The target is the crossover junction endodeoxyribonuclease RuvC from the Terrabacteria group.

Target sequence: MLVLGIDPGTATTGYGFLEAHPDGSFSAVAYGVILTPAKTPLPERLLLLHQRLQELLQRYPPQGAAVEKLFFQRNVTTAMSVGQARGVVLLALAQHNIPVAEYTPNEVKMAVTGYGSAGKAQMQRMVKMLLGLEDIPKPDDAADALAVALCHAQHLRWHAHSEILESG

Starting binder sequence: DDEFSFSKRQLKIMPFLLAQIYRHLKAKGKSTEEVKEFYRRLREVAKSGNPADLKKARKEFRKFIKELEQ

Predicted structure:
């Protein structure tokens, strides 16, 4: 089962595609960032983001996608930037009929490390280990996106497992 | 939403993480005995449903994860 995680941002959007295998293991299929030039007007930056997402979704059609829930930002400009990028991401996913889930930062940390107070370094080490990678994924936005994808893949598997147990 | 609900979710997540840690350690030729022991204890905690046992298991699991590949 192919699962997509996204860490939205106007300048940098992280993405991570992972395969959840029947034996319970995970593998990274593709991950990275979409960069938009800072000196480009906002409408063109959002268009570029959308175009890159469409290319990725055509190449790697996921069965489900996840994004991190919005939480308090320090200023209006940052909140607007994340919200605008997030809207483009949601639009692209809807165009491809991909179901979307949302997770808090605590839920992502819980799924990846087993506890909600994990630091960034611990999260990155766990992402590397759970996906069998040779190195910690870079840049940090790509690692964050893979963590969101891992969280979603575990929740999808967890719900399927619970249904089997409940049927007895 | 509440502390009890959160604790139940951890009991479902921890075994999946231990299975992945087991695969990693086995592939690297490292000892898997600590992870196997943890798995046995989590099964006992799941059978009992005792909140005190869950709280202890959470603390031990966090320590184990922090010490893993530091």
């Amino acid at each position: 089962m192919l699962v997509l995680g996204i860490d939205p941002g106007t300048a940098t959007t992280g993405y991570g595609f992972l395969e959840a295998h029947p034996d319970g293991s995970f593998s990274a299929v593709a991950y990275g960032v979409i960069l938009t030039p800072a000196k480009t007007p906002l409408p063109e930056r959002l268009l570029l983001l959308h175009q890159r997402l469409q290319e990725l979704l055509q190449r790697y059609p996921p069965q489900g996608a996840a994004v991190e829930k919005l939480f308090f930002q320090r200023n209006v400009t940052t909140a607007m930037s994340v919200g605008q990028a997030r809207g483009v991401v949601l639009l692209a996913l809807a165009q491809h009929n991909i179901p979307v889930a949302e997770y808090t930062p605590n839920e992502v940390k819980m799924a990846v490390t087993g506890y909600g107070s994990a630091g960034k370094a611990q999260m990155q080490r766990m992402v590397k280990m759970l996906l069998g990678l040779e190195d910690i994924p870079k840049p940090d936005d790509a690692a964050d996106a893979l963590a969101v994808a891992l969280c979603h893949a575990q929740h999808l598997r967890w719900h399927a497992h619970s249904e089997i147990l409940e049927s007895g | 939403d509440d502390e009890f609900s959160f604790s139940k979710r951890q009991l479902k997540i921890m075994p999946f993480l231990l299975a992945q840690i087991y695969r990693h350690l086995k592939a690297k030729g490292k000892s898997t005995e600590e992870v196997k022991e943890f798995y046995r204890r989590l099964r006992e905690v799941a059978k009992s449903g005792n909140p005190a046992d869950l709280k202890k298991a959470r603390k031990e699991f966090r320590k184990f994860i922090k010490e893993l590949e530091q």

All structures and binding outcomes described here come from computation, not measurement.

Under F6L+R9E+R23Y+I65V, predicted affinity falls far below that of the starting binder, our initial template. The original side chains meet target M110 (from F6), W158 (from R9), D23 and G24 (from R23), and Y115, Q122 and M126 (from I65). The variant cannot be placed reliably, so we cannot tell which disturbance matters.

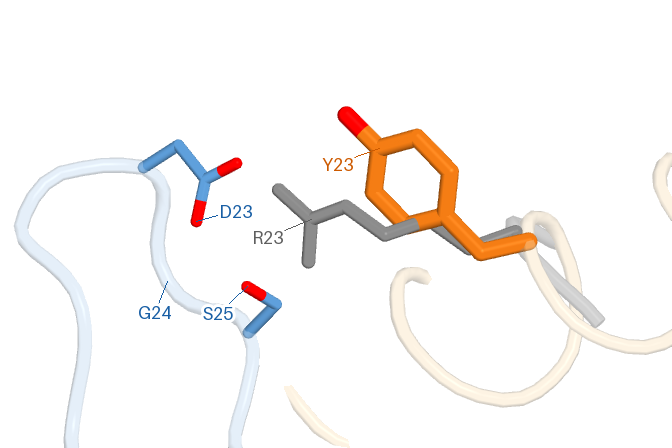
R23Y is overlaid on the template's pose near target D23, G24 and S25, with the old side chain gray, the new one orange and target residues blue. Throughout, dashed lines are the polar contacts of just the one model drawn; a bond that most other predictions lack is treated as absent in the text.

All told, the L17M+I21T+R62N+E69Q variant is predicted to bind much more weakly. In the template's first helix, L17 nestles against target V112, T113 and L130, and I21 against M129. In its third, R62 lies on target Y115 and E69 grazes R125. No convincing complex emerges, perhaps because a flexible methionine and a polar threonine suit that greasy surface less well.

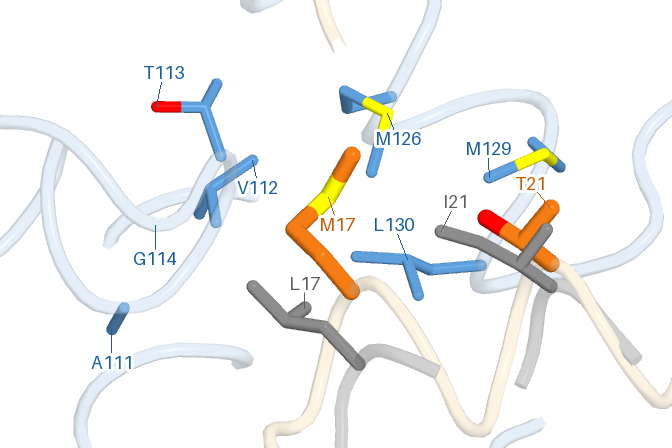
L17M+I21T is overlaid on the template's pose near target V112, T113, M129 and L130.

For R9K+Q20T, modelled binding is weaker than the template's. K9 does not keep the arginine's contact with target W158. T20 still reaches target L130, but loses F26 and the hydrogen bond to the G24 backbone. Despite some new contacts nearby, binder Q10 also gives up its bond to target G114, so the disturbance spreads along the first helix.

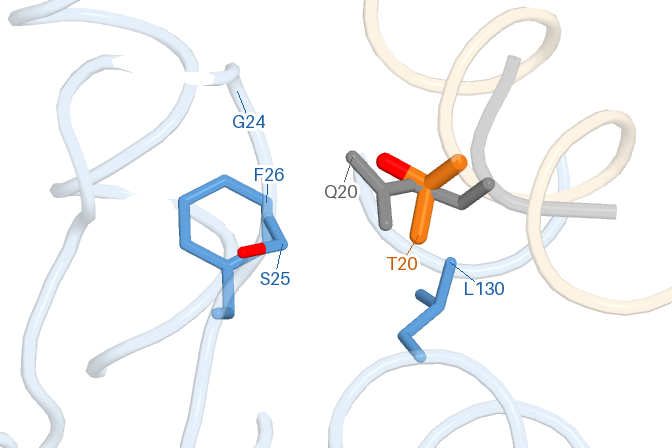
Q20T is shown with target G24, S25, F26 and L130.

After I13D+L68F, the expected affinity is much lower, and the binder has no well-defined placement. I13 normally rests on target M110 and A111, and L68 on M129. Burying an aspartate against nonpolar groups is probably costly, although the bulkier phenylalanine may contribute.

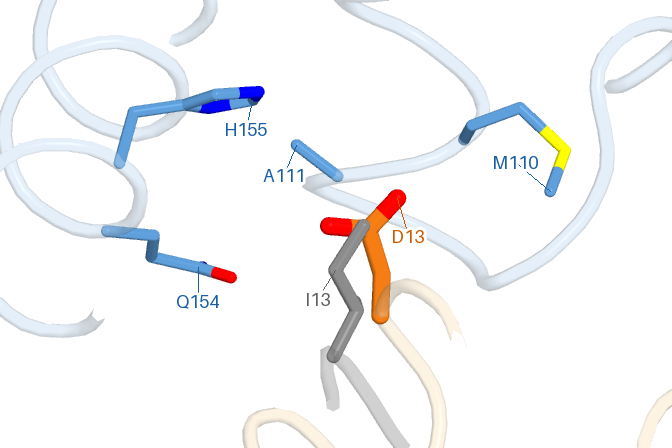
I13D is shown with target M110, A111, Q154 and H155.

The sequence containing F6W+R9E+R62L+K66M is predicted to bind more loosely, in a shifted pose. W6 keeps target M110 and adds a hydrogen bond to the G114 backbone, while binder Q10 loses its own bond there. E9 lets go of target W158, L62 stays on Y115, and M66 only brushes Q122. The new bond looks like an exchange rather than a gain.

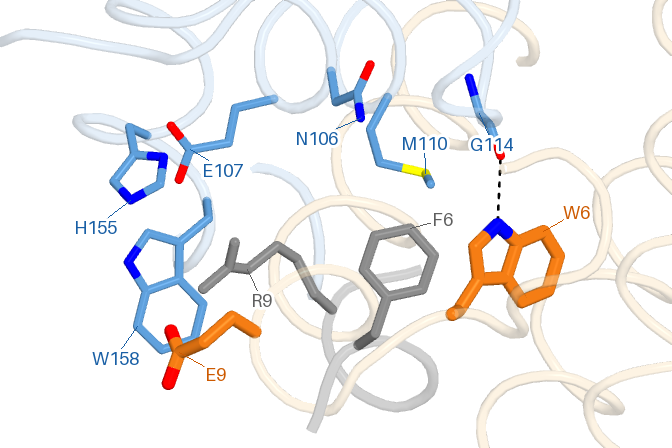
F6W+R9E is shown with target M110, G114 and W158.

With Q10E+I13V+I65L+K66E, computed binding is diminished. E10 reaches target M110 and Y115 but lacks the amide NH that could donate to the G114 backbone. The shorter V13 loses target A111, L65 retains only M126, and E66 makes no lasting contact. Binder R9 also leaves target W158. Several small losses of fit probably add up.

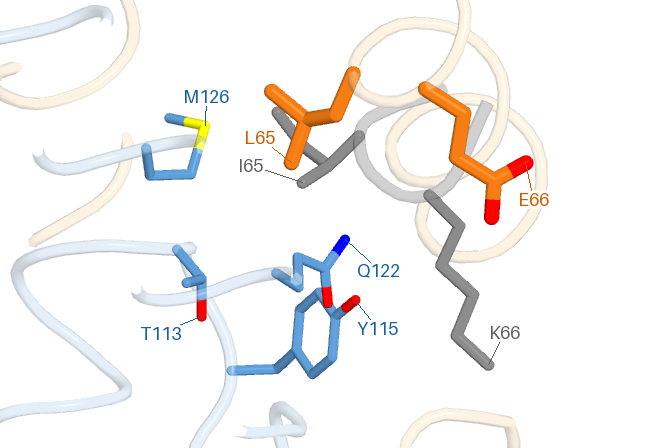
I65L+K66E is shown with target T113, Y115, Q122 and M126.

Under R9K+A46F+K66I+E69I, predicted affinity goes up, and this design becomes the template. Where E69 only skimmed target R125, I69 lies against Q122, R125 and M126, and its backbone accepts a hydrogen bond from R125. Binder I65 gives up target Q122. This time K9 keeps target W158, while I66 remains peripheral and F46, in the second helix, has no consistent partner. Nonpolar packing at 69 is the likeliest benefit, though it is not tested alone.

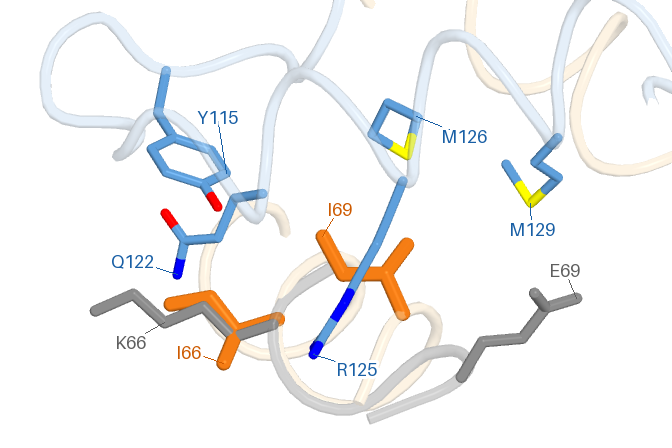
E69I+K66I is shown with target Y115, Q122, R125 and M126.

Overall, the D1E+R23Y variant is expected to bind far more weakly. Position 1 stays off the target, and Y23 keeps the hydrogen bond to the target D23 backbone while losing S25. Binder K9 loses target W158 as F16 picks up H161. These modest differences do not explain so large a drop.

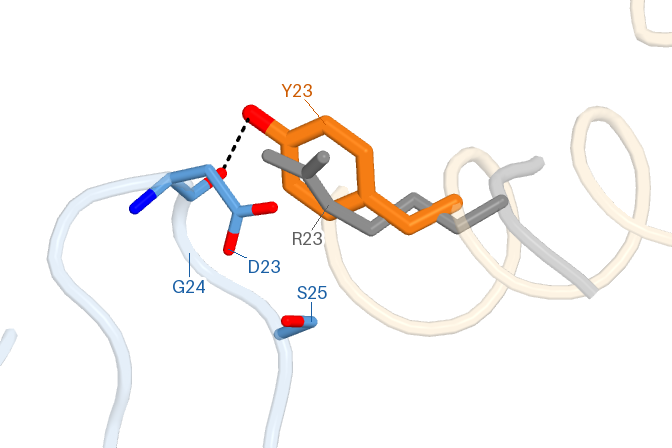
R23Y is shown with target D23, G24 and S25.

For Q20D+I65G, predicted binding is much weaker than the template's, with no trustworthy pose. Aspartate would put a charge by target F26 and L130, and cannot donate the glutamine's hydrogen bond to G24. Glycine removes the side chain covering target Y115 and M126 and tends to destabilize helices. Either could be responsible.

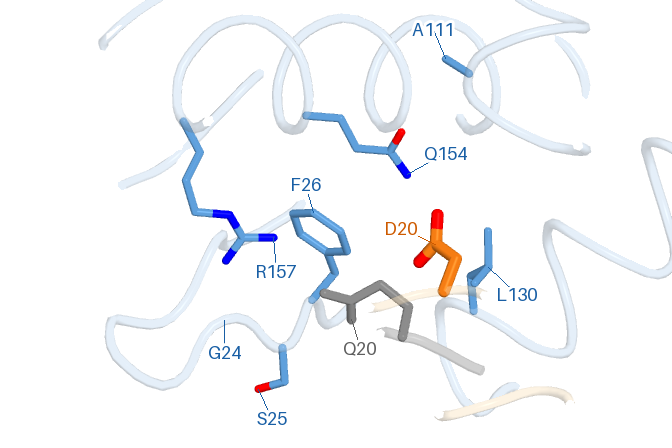
Q20D is overlaid on the template's pose near target G24, F26 and L130.

After K9R+R23L+R58Q+I65A, the computed affinity is far lower and the binder shifts. R9 misses target W158, L23 loses the hydrogen bond to D23, and Q58 merely grazes G114. A65 no longer reaches target Y115 or M126, and binder L68 and I69 lose target M129 and Q122, respectively. This suggests that bulk at 65 helps seat the third helix.

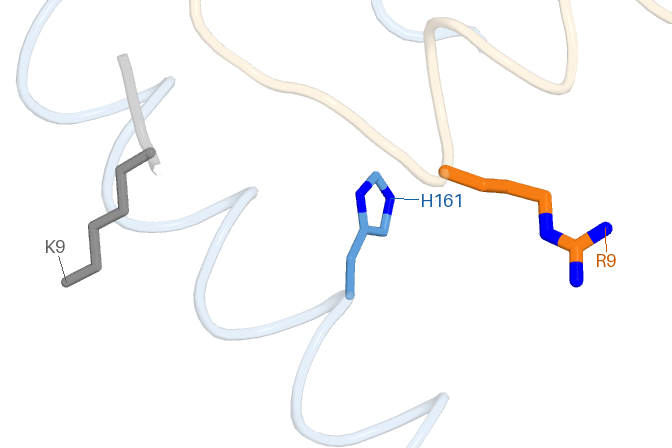
K9R is shown near target H161, with the old binder overlaid on the new pose.

The sequence containing K9W+I13L+R23N+I65W is modelled as binding much more loosely. The replaced residues meet target W158 (from K9), A111 and H155 (from I13), D23 through S25 (from R23), and Y115 and M126 (from I65). Tryptophan may be too large for the space at 65, but without a dependable pose that is conjecture.

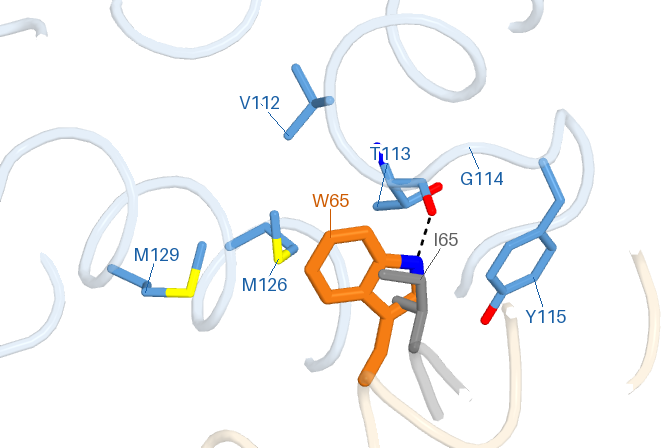
I65W is shown with target T113, Y115, M126 and M129.

With D1N+Q20E, predicted binding is reduced. N1 stays away from the target. E20 still touches target F26 and L130 but loses the G24 hydrogen bond, and binder K9 slips from target W158 as Y39 finds L165. Glutamate has nearly the shape of glutamine, so its charge and missing donor are plausible culprits.

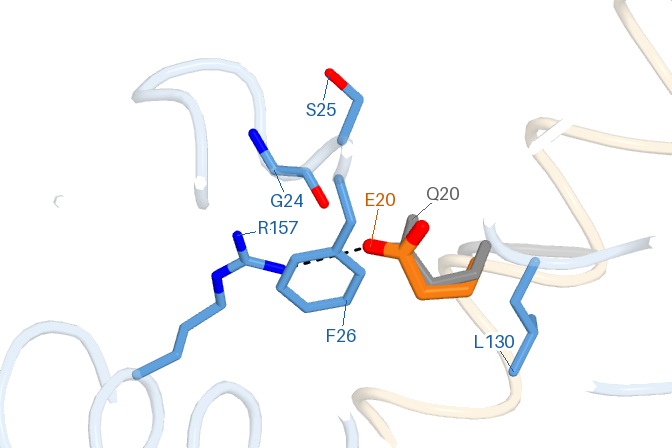
Q20E is shown with target G24, F26, L130 and R157.

Under K12Q+I13M, predicted affinity holds roughly steady, and the template is kept. Q12 adds a hydrogen bond to its existing contact with target W158. M13 leaves target A111, keeps H155 and reaches Q154 and W158, while binder F16 gains target H161. This region apparently accommodates a different nonpolar shape, though the extra contacts bring no clear benefit.

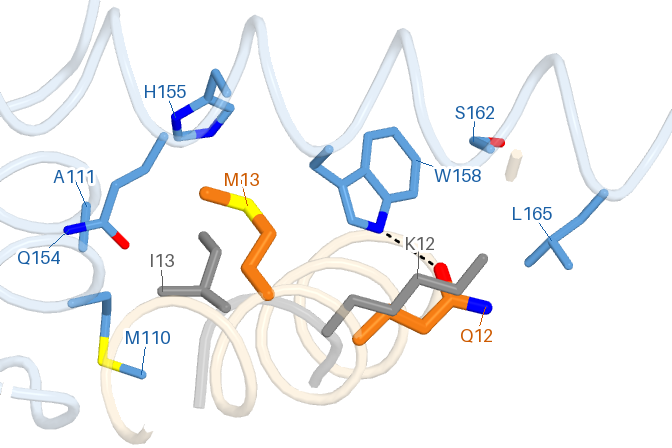
I13M+K12Q is shown with target A111, Q154, H155 and W158.

Taken together, F4D+L17F+R62M+I69L is expected to bind much more weakly, and its placement is uncertain. Binder F4 has no steady partner, but the other changes disturb contacts with target V112, T113 and L130 (from L17), Y115 (from R62), and Q122, R125 and M126 (from I69). These three replacements are all nonpolar, so greasiness alone seems insufficient.

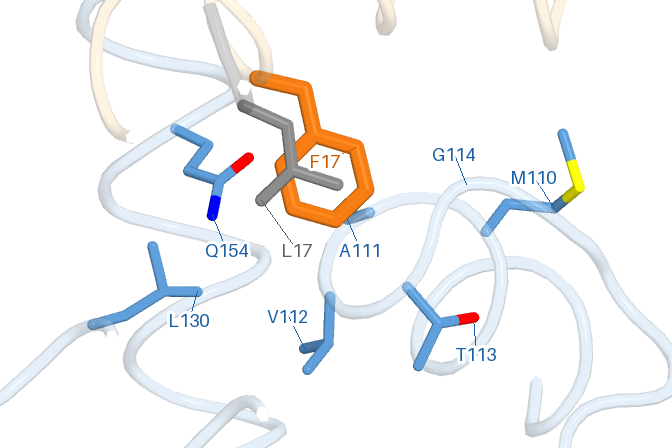
L17F is shown with target V112, T113 and L130.

For D1V+I66H, modelled binding is far weaker than the template's. Position 1 is off the interface before and after, and H66 just brushes target Q122, where I66 also brushed Y115. The contacts offer little explanation for a loss this size.

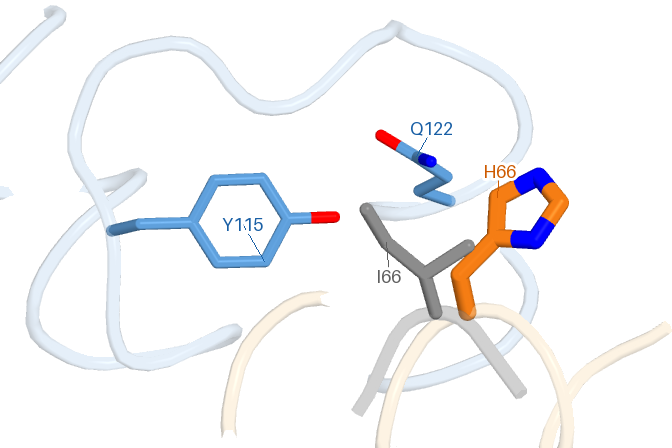
I66H is shown with target Y115 and Q122.

After D1L+K9L+R62W+I69Y, the predicted affinity is much lower, with no credible docking. Beyond changing the free terminus, this design replaces the lysine on target W158 and puts large rings where R62 meets target Y115 and I69 meets Q122, R125 and M126. Crowding along the third helix is one possible cause.

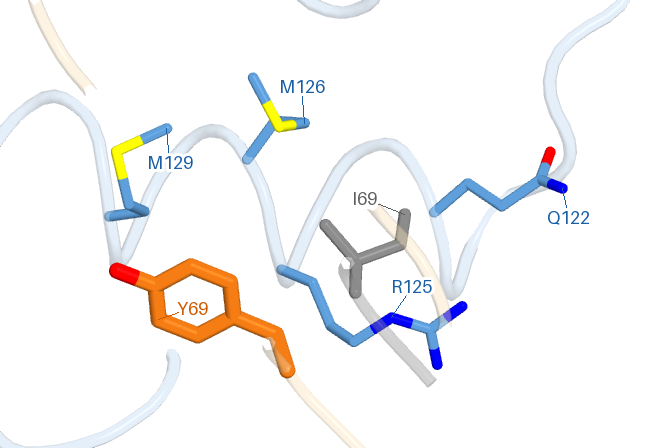
I69Y is shown with target Q122, R125, M126 and M129.

The sequence containing H24W+R58N is predicted to bind more loosely. W24 rests on target M129 just as the histidine does, and position 58 stays out of contact. The larger ring finds no new partner, but the contacts do not reveal why it should fare worse.

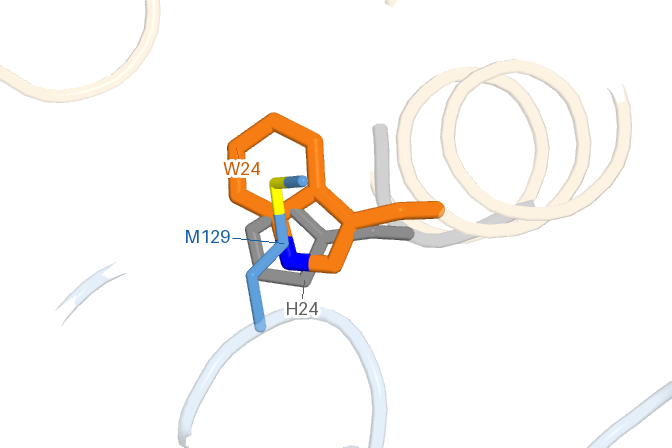
H24W is shown with target M129.

With H24V+R62K, computed binding is enhanced, and both changes enter the template. K62 keeps target Y115 and adds a hydrogen bond to S117. V24 moves from target M129 to G132, where binder K28 now also packs and bonds to the backbone. Binder Q20 switches its hydrogen bond from target G24 to L130, while binder R23 and F61 lose target G24 and G114, respectively. The smaller valine may let the helix settle toward that G132 loop, but the lysine could matter as much.

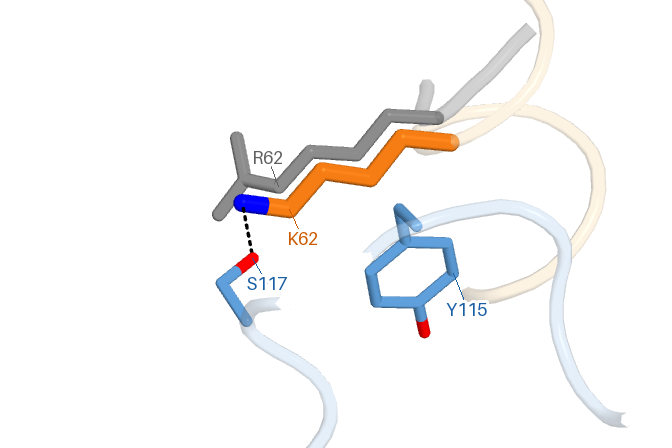
R62K is shown with target Y115 and S117.

Under P15I+Q20T, predicted affinity rises, and this design becomes the template. T20 holds target F26 and L130 and restores the hydrogen bond to G24. I15 only grazes target L165, but replacing a proline may regularize the first helix. Binder Q10 regains its bond to target G114, F61 returns there too, and F16 gains target H161. Q20T fared worse alongside R9K on the starting binder, so its value seems to depend on its surroundings.

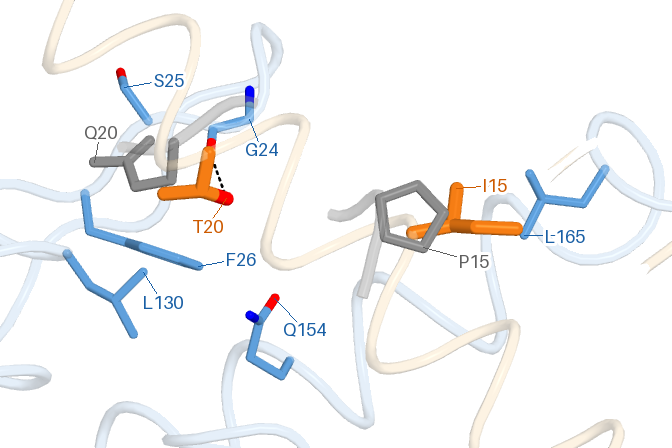
Q20T+P15I is shown with target G24, F26, L130 and L165.

The best design overall is therefore R9K+P15I+Q20T+H24V+A46F+R62K+K66I+E69I. It is predicted to bind far better than the start, through a confidently modelled interface.

Final binder sequence: DDEFSFSKKQLKIMIFLLATIYRVLKAKGKSTEEVKEFYRRLREVFKSGNPADLKKARKEFKKFIIELIQ

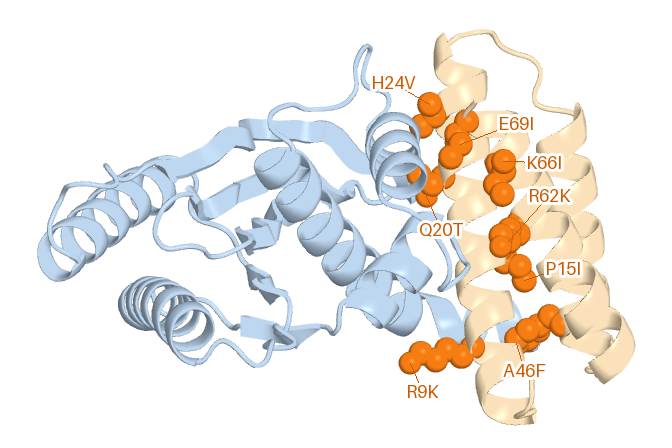
The final complex is shown with the target pale blue, the binder pale orange and side chains that differ from the start as orange spheres.

The predictions favor a binder that lays two helices across the target's nonpolar surface. On the first, binder I13 covers target M110, L17 covers V112, T113 and L130, and I21 covers M129, while the aromatic F16 lies against R157, W158, H161 and L165. On the third, binder I65, L68 and I69 cover the patch formed by target Y115, Q122, R125, M126 and M129. Medium-sized aliphatic side chains suit these leucine and isoleucine positions, with methionine apparently tolerated at 13.

Around this core, the predictions favor hydrogen-bond donors: binder Q10, T20 and R23 for the backbone of target G114, G24 and D23, respectively, and binder K62 for target S117. At the rim, binder K12 forms a salt bridge with target E166, which F46 also touches. The best design also has a small nonpolar residue at 24 and no proline at 15.

The changes to avoid are acids at binder positions 10, 13 and 20, shrinking or greatly enlarging 65, and aromatic rings at 17, 23, 24, 62, 68 or 69. Each appears only in designs predicted to bind worse, but always alongside other changes, so these are tendencies rather than isolated effects.